User: The target is a DUF6036 family nucleotidyltransferase from Acinetobacter, possibly just one domain.

Target sequence: MAIYSHSPITLAIFKLFQELEDYIAKNNQNLPHGAIKAYIFGGCAFHIHTNARGSNDIDAEIQAIQQLKKQDILLFLENNDIEYLDHNNLETNLEFDRSFNTSLASVDPDYVERAIPLVSNRIVEVYLVSGLDLAISKLARLSDRDIEDSK

Starting minibinder: DEESASEFLLEIFEDERDDFYEIVEIFKRIENREEKEEILRILKAAAKIFERLMDDDDEDEEDGEFEKWRRRMRERFLKIAIAVAEELLKN

Structure prediction before any mutation:
């Protein structure tokens, strides 16, 4: 199964997480590889799998070692938009969606084992969730929205 | 503003359609039959949940037409996705 890891959106995602790594490395010493792992879901994951249009919102599950405060990581990502040029040479922004990390963390923990590595052997690693887990996450979000609406 | 209301409903319809379109597109690209069958099982489970929600809507006269329309639309898209997934599994 081919993935589209060189598109403008994908490169912008990598830039965001490189900036996170630079920030974390300045404020911490002796961090192992994989101290932070980002698992990409949502419209960005759909784009990387299919080369279809992307999303300007990054939906990602963030996992971090106990030495690091996840809330500080989420705040950094939320406040550090990445500007890039899309396929039509139009300026746009890629934004991190913090709310995703609170809604999907418990749906299926096995997604980690099926994930496809995009950036490896660094303090901040980036993974693409499998097609199966992407489909599951979309269905889980539909169910949650309907449960909230019915209350 | 009738024009603005029509544009809003169209955007909601397209967003819901696109979510289900994306599920079907991912389903097509999955090579493992066991994983495809798992997605189909989840689609069917979701459809049963929405059938119960539609039955409850009939008992609540104060629910807005928009909420009833949205639930009906989601049920329709789920049924379409299931039919497409079943056809794709025949091959």
């Amino acid at each position: 199964m081919a993935i589209y890891s060189h598109s403008p959106i994908t490169l912008a995602i990598f830039k965001l997480f490189q900036e996170l790594e630079d920030y974390i490395a300045k404020n911490n010493q002796n961090l192992p590889h994989g101290a932070i792992k980002a698992y990409i879901f949502g419209g960005c994951a759909f784009h990387i799998h299919t080369n279809a249009r992307g999303s300007n919102d990054i939906d990602a599950e963030i996992q971090a070692i106990q030495q690091l405060k996840k809330q500080d990581i989420l705040l950094f990502l939320e406040n550090n938009d990445i500007e890039y040029l899309d396929h039509n040479n139009l300026e746009t922004n890629l934004e991190f969606d913090r709310s995703f990390n609170t809604s999907l963390a418990s749906v299926d923990p096995d997604y980690v084992e099926r994930a496809i590595p995009l950036v490896s052997n660094r303090i901040v690693e980036v993974y693409l969730v499998s097609g199966l887990d992407l489909a599951i996450s979309k269905l889980a979000r539909l169910s949650d929205r309907d449960i909230e609406d019915s209350k | 503003d009738e024009e603005s209301a029509s544009e809003f409903l169209l955007e909601i319809f397209e967003d819901e359609r696109d979510d289900f379109y994306e599920i079907v597109e991912i389903f097509k690209r999955i090579e493992n039959r066991e994983e495809k069958e798992e997605i189909l099982r989840i689609l069917k489970a979701a459809a049963k949940i929405f059938e119960r929600l539609m039955d409850d809507d009939d008992e609540d006269e104060e629910d807005g037409e928009f909420e009833k329309w949205r639930r009906r639309m989601r049920e329709r898209f789920l049924k379409i996705a299931i039919a497409v997934a079943e056809e794709l599994l025949k091959n």

What is the site like?

Reply: It is mostly helical, with hydrophobic target residues such as F46, L132 and L139 bordered by charged ones such as K138, R145 and D146. Every structure and binding effect here is computed, not measured.

User: In binder helix 3, R70 sits near the target's similarly charged R145. What does R70→Y do?

Reply: It is predicted to be damaging. The tyrosine finds no steady partner, while binder E16 gains target L142 and binder D19 pairs with target K138. These contacts don't explain the decline.

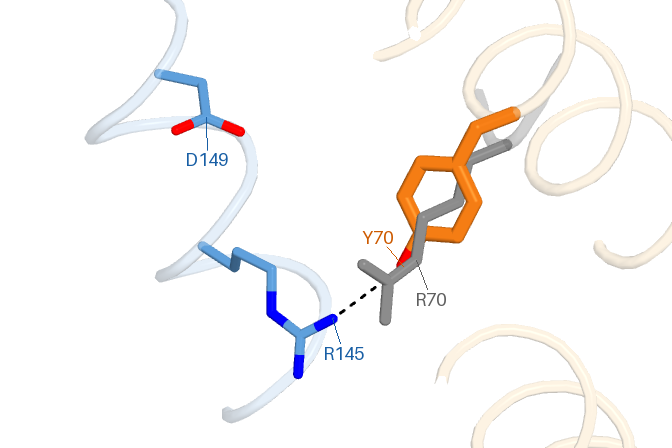
R70→Y near target R145 and D149, with the old side chain gray, the new one orange and target residues blue. Only one of the repeated predictions is pictured each time, with dashes for its possible hydrogen bonds; the text counts only contacts that most of the models share.

User: Next come I26→A, E38→K, R70→H and L78→V. I26 rests against target F46, G131 and L134, E38 touches target L132, and L78 grazes target L139.

Reply: Computed binding drops sharply, with no reliable placement of the binder. Alanine may leave I26's hydrophobic patch underfilled, though no mutation is isolated.

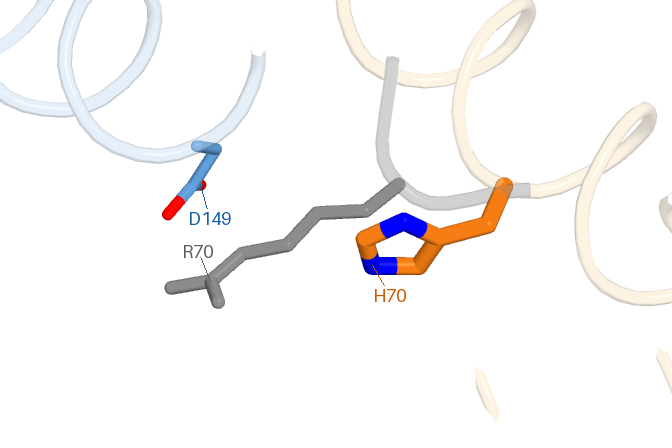
R70→H, overlaid on the earlier design's pose, near target D149.

User: What about D18→W, I26→D, R29→M and E67→K? In helix 1, R29 hydrogen-bonds to the backbone of target A2 and H49 and touches T50. D18 has no steady contact, and E67 lies near target D149.

Reply: This mutant is far less likely to bind, by the model, and its position is uncertain. Aspartate probably suits the hydrophobic patch poorly, and methionine cannot replace arginine's hydrogen bonds.

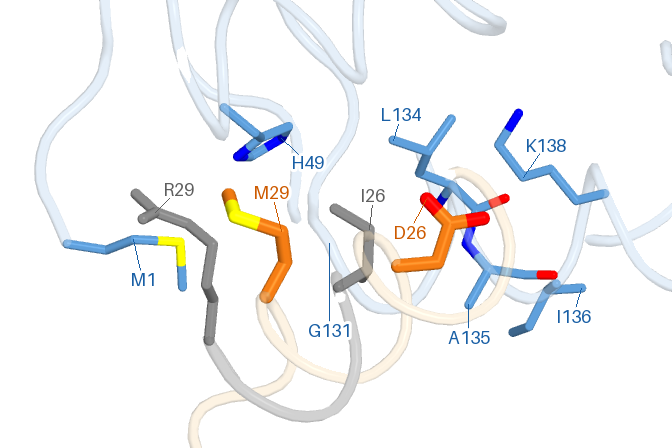
I26→D and R29→M, overlaid on the earlier design's pose, with target residues including H49, G131 and L134.

User: And E16→Q, E22→H, R29→E and E38→A? E16 brushes target L142 and R145, while E22 lies against target F46 and forms a salt bridge with K138.

Reply: It scores far below the starting design, without a dependable pose. Losing that salt bridge could matter, as could glutamate's inability to donate hydrogen bonds at position 29.

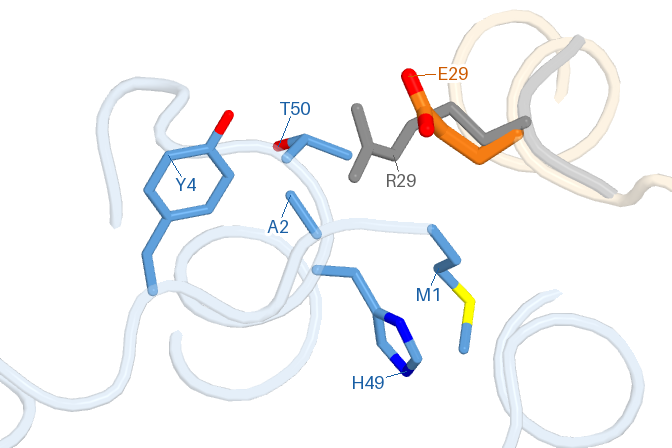
R29→E beside target A2, H49 and T50.

User: How about F20→W, R29→Q, E35→Y and E67→N? F20 touches target L142, and E35, in helix 2, touches target L132.

Reply: The modelled interaction gets much weaker, and no convincing complex emerges. Glutamine may lack arginine's reach, or the larger rings may crowd the interface.

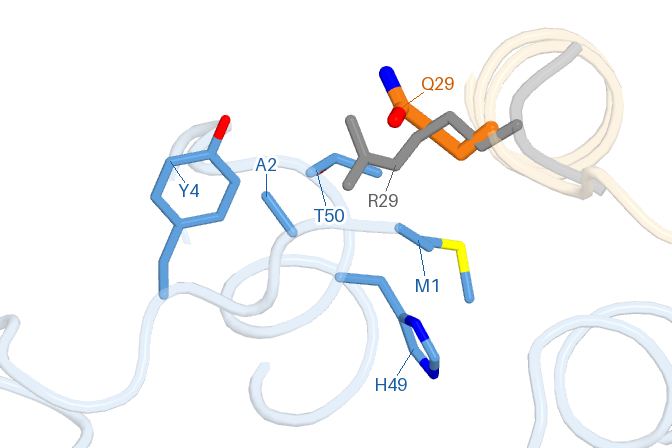
R29→Q beside target A2, H49 and T50.

User: Now take E25→M, A46→D and R70→Y. Binder E25 touches target F46, binder A46 has no steady partner, and R70 still neighbors target R145.

Reply: The combination is predicted to be advantageous and becomes the current lead. M25 keeps the contact with target F46, D46 hydrogen-bonds to target S143, and Y70 leans on target R145. Binder R74 gains a hydrogen bond to target L142's backbone. Since R70→Y alone scores below the start, the gain probably needs the oilier methionine, the new aspartate, or both.

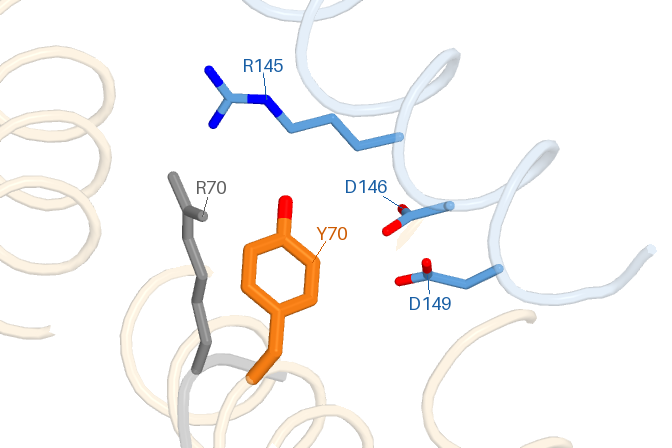
R70→Y near target R145, D146 and D149.

User: On that lead, what do R29→L, E31→P and E35→Q do? E31, in a loop, just grazes target M1.

Reply: Computed binding goes down steeply, and the binder cannot be placed with confidence. Leucine's side chain offers no hydrogen bonds, and proline may distort the loop.

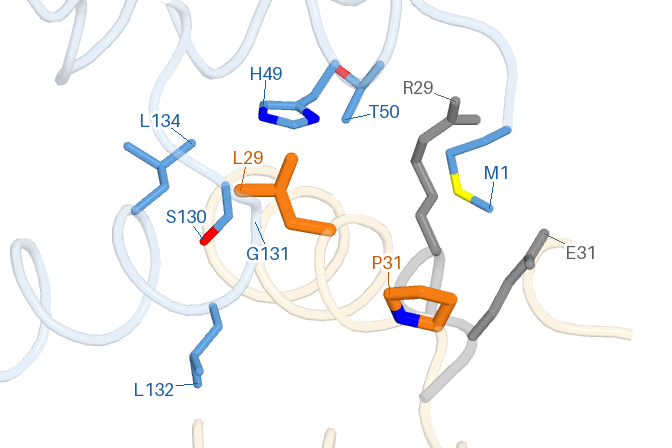
R29→L and E31→P, overlaid on the earlier design's pose, near target residues including M1, H49 and T50.

User: What if R29→L comes with L43→S, D58→I and R74→A? L43 touches target L139, D58 has no steady contact, and R74 meets target L142 and pairs with D146.

Reply: That is predicted to be severely damaging, leaving the pose unresolved. Both hydrophobic and polar contacts are stripped away, so the cause could be shared.

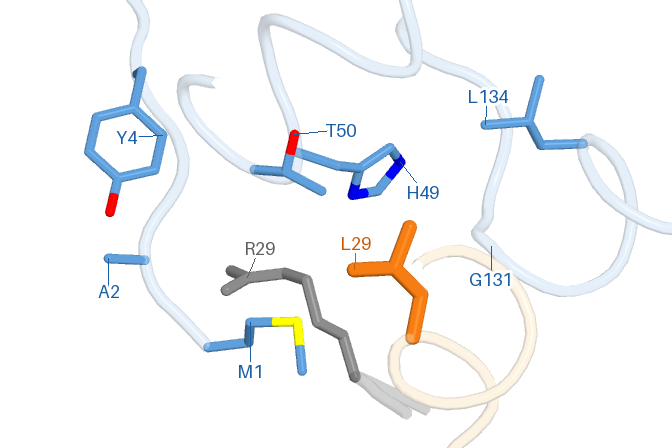
R29→L among target residues including A2, H49 and T50.

User: Next are D19→M, F20→M and E61→G. In the current lead, D19 forms a salt bridge with target R141, F20 touches target L142, and loop residue E61 has no steady partner.

Reply: The mutant scores below the lead. M19 lies against target R141, L142 and R145, M20 keeps L142, and binder Y70 loses target R145. The lost salt bridge, missing ring or looser loop might each contribute.

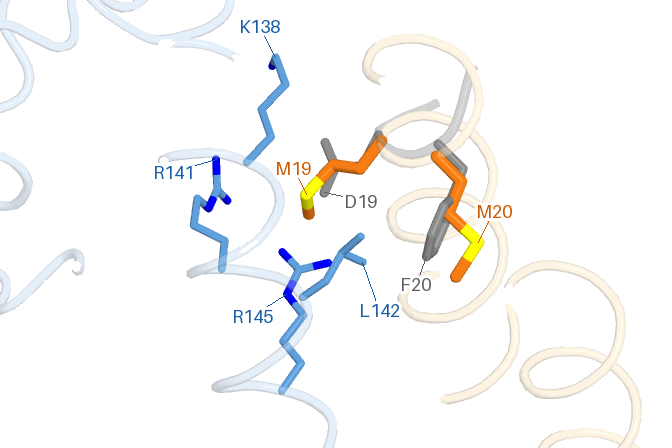
D19→M and F20→M beside target K138, R141, L142 and R145.

User: And E7→R, I23→V, E35→Q and E38→R? E7 has no steady contact, I23 touches target K138 and L139, and both other glutamates touch target L132.

Reply: The modelled interaction gets stronger, making this the current lead. V23 and Q35 keep their partners, and R7 still has none. R38 forms a salt bridge with target D108, a plausible source of the gain despite target R114 nearby, though nothing isolates it.

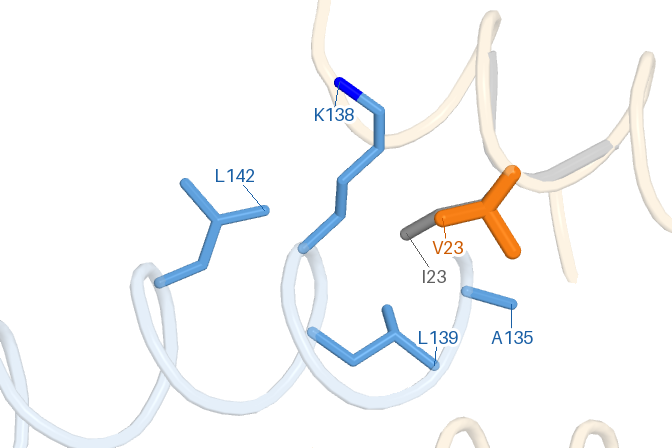
I23→V beside target A135, K138, L139 and L142.

User: What about I39→R alone? That helix 2 isoleucine sits against target L132 and A135.

Reply: By the model, it is much less likely to bind, and no trustworthy pose remains. A long, charged side chain probably cannot fit this hydrophobic spot.

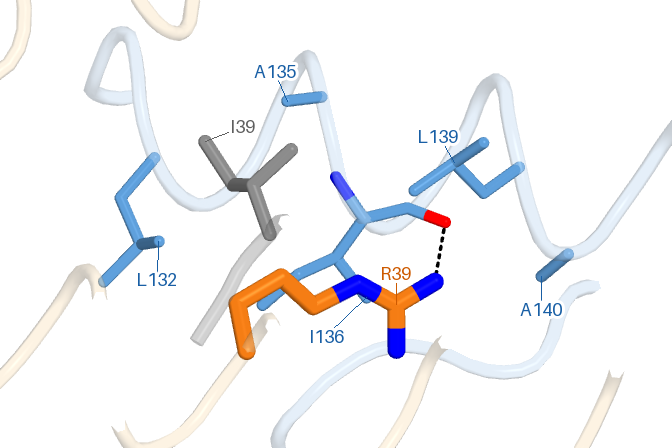
I39→R among target residues including L132, A135 and I136.

User: Consider D19→Q, Q35→R, R38→S and F50→Y. D19 now touches target L142, Q35 target L132 and F50 target D146, while R38 pairs with target D108.

Reply: Computed binding falls a long way, with no clear docking position. Serine cannot keep the salt bridge, which may be part of the reason.

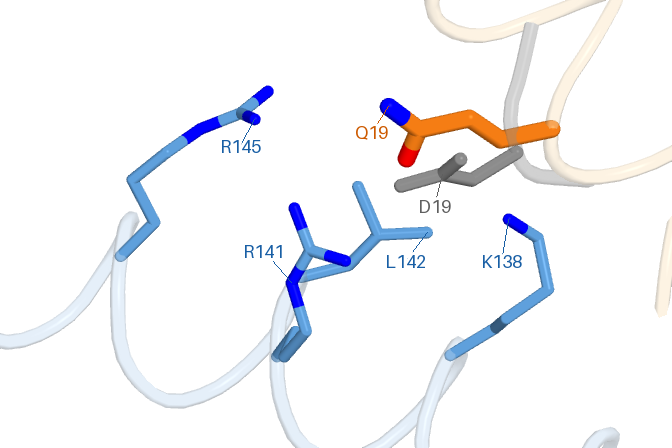
D19→Q near target K138, R141, L142 and R145.

User: How do E22→D, R29→Y, E31→R and Q35→L fare? E22, R29 and Q35 hold the contacts already described, and E31 has no steady one.

Reply: They score far below the lead, and the placement is unreliable. Aspartate may be too short for target K138, and tyrosine may fail to copy arginine's hydrogen bonds.

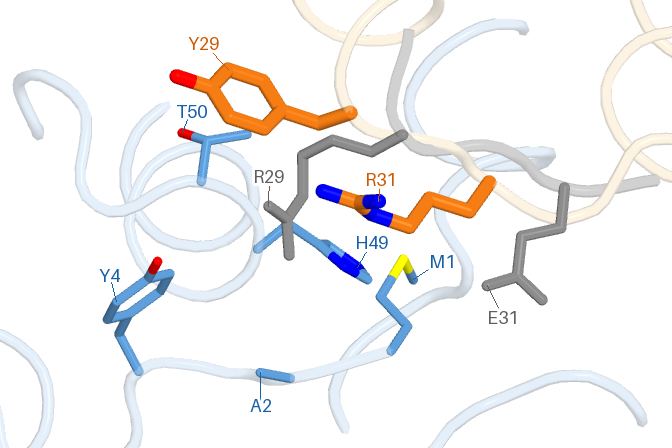
R29→Y and E31→R near target M1, A2, Y4, H49 and T50.

User: What does D19→M do by itself, where the aspartate touches target L142?

Reply: It is predicted to be advantageous and is carried forward. M19 settles against target K138, probably along the lysine's hydrocarbon stem, and binder I30 gains target G131. The earlier decline with M19 may therefore reflect its companion mutations or the different lead.

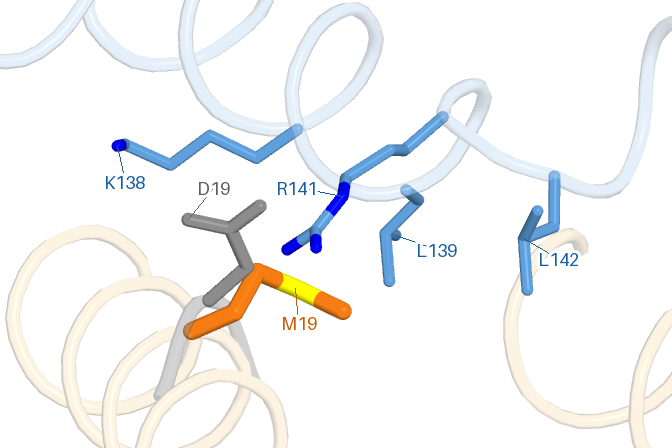
D19→M beside target K138, L139, R141 and L142.

User: And E22→Q, R29→Y, R38→F and Y70→F? E22 and R38 pair with target K138 and D108, R29 holds the target backbone, and Y70 skims target L142.

Reply: The modelled interaction becomes far weaker. Q22 hydrogen-bonds to target K138, Y29 keeps only target T50, F38 moves to target I136, and F70 makes glancing contacts. Losing the salt bridges and backbone hydrogen bonds together probably explains it.

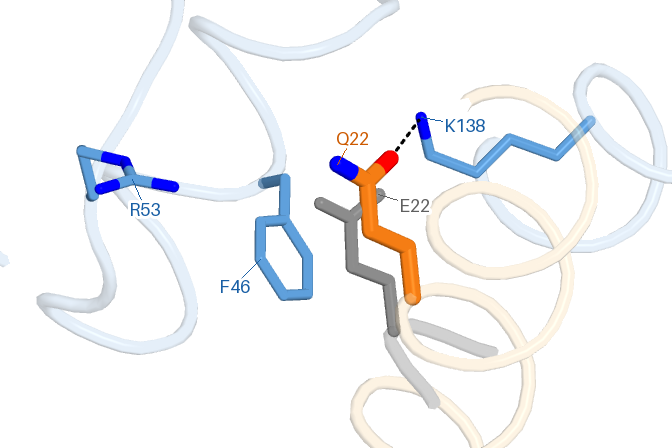
E22→Q beside target F46, R53 and K138.

User: Which design comes out best overall?

Reply: The lead carrying E7→R, D19→M, I23→V, E25→M, E35→Q, E38→R, A46→D and R70→Y. It scores far above the start, with a confidently predicted interface.

Final sequence: DEESASRFLLEIFEDERDMFYEVVMIFKRIENREQKERILRILKADAKIFERLMDDDDEDEEDGEFEKWYRRMRERFLKIAIAVAEELLKN

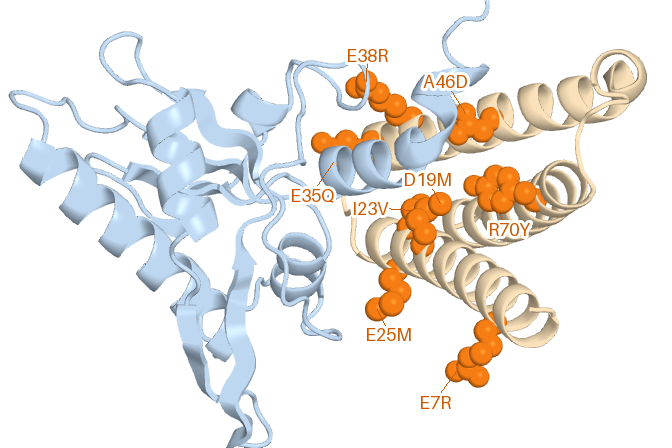
The whole final complex, with the target pale blue, the binder pale orange and side chains that differ from the start as orange spheres.

User: So what does this target want from a binder?

Reply: The predictions favor hydrophobic side chains at binder positions 19, 23, 25, 26, 39, 42 and 43, covering target F46 and the helix from G131 to L139. Around them, they favor glutamate at 22 for target K138, arginine at 38 for target D108, and arginine at 29 for the backbone of target A2 and H49. Every mutant replacing R29 scores far below its lead, though always alongside other mutations. The predictions argue most directly against arginine at 39 and, more tentatively, against shrinking or charging I26 or giving up those salt bridges.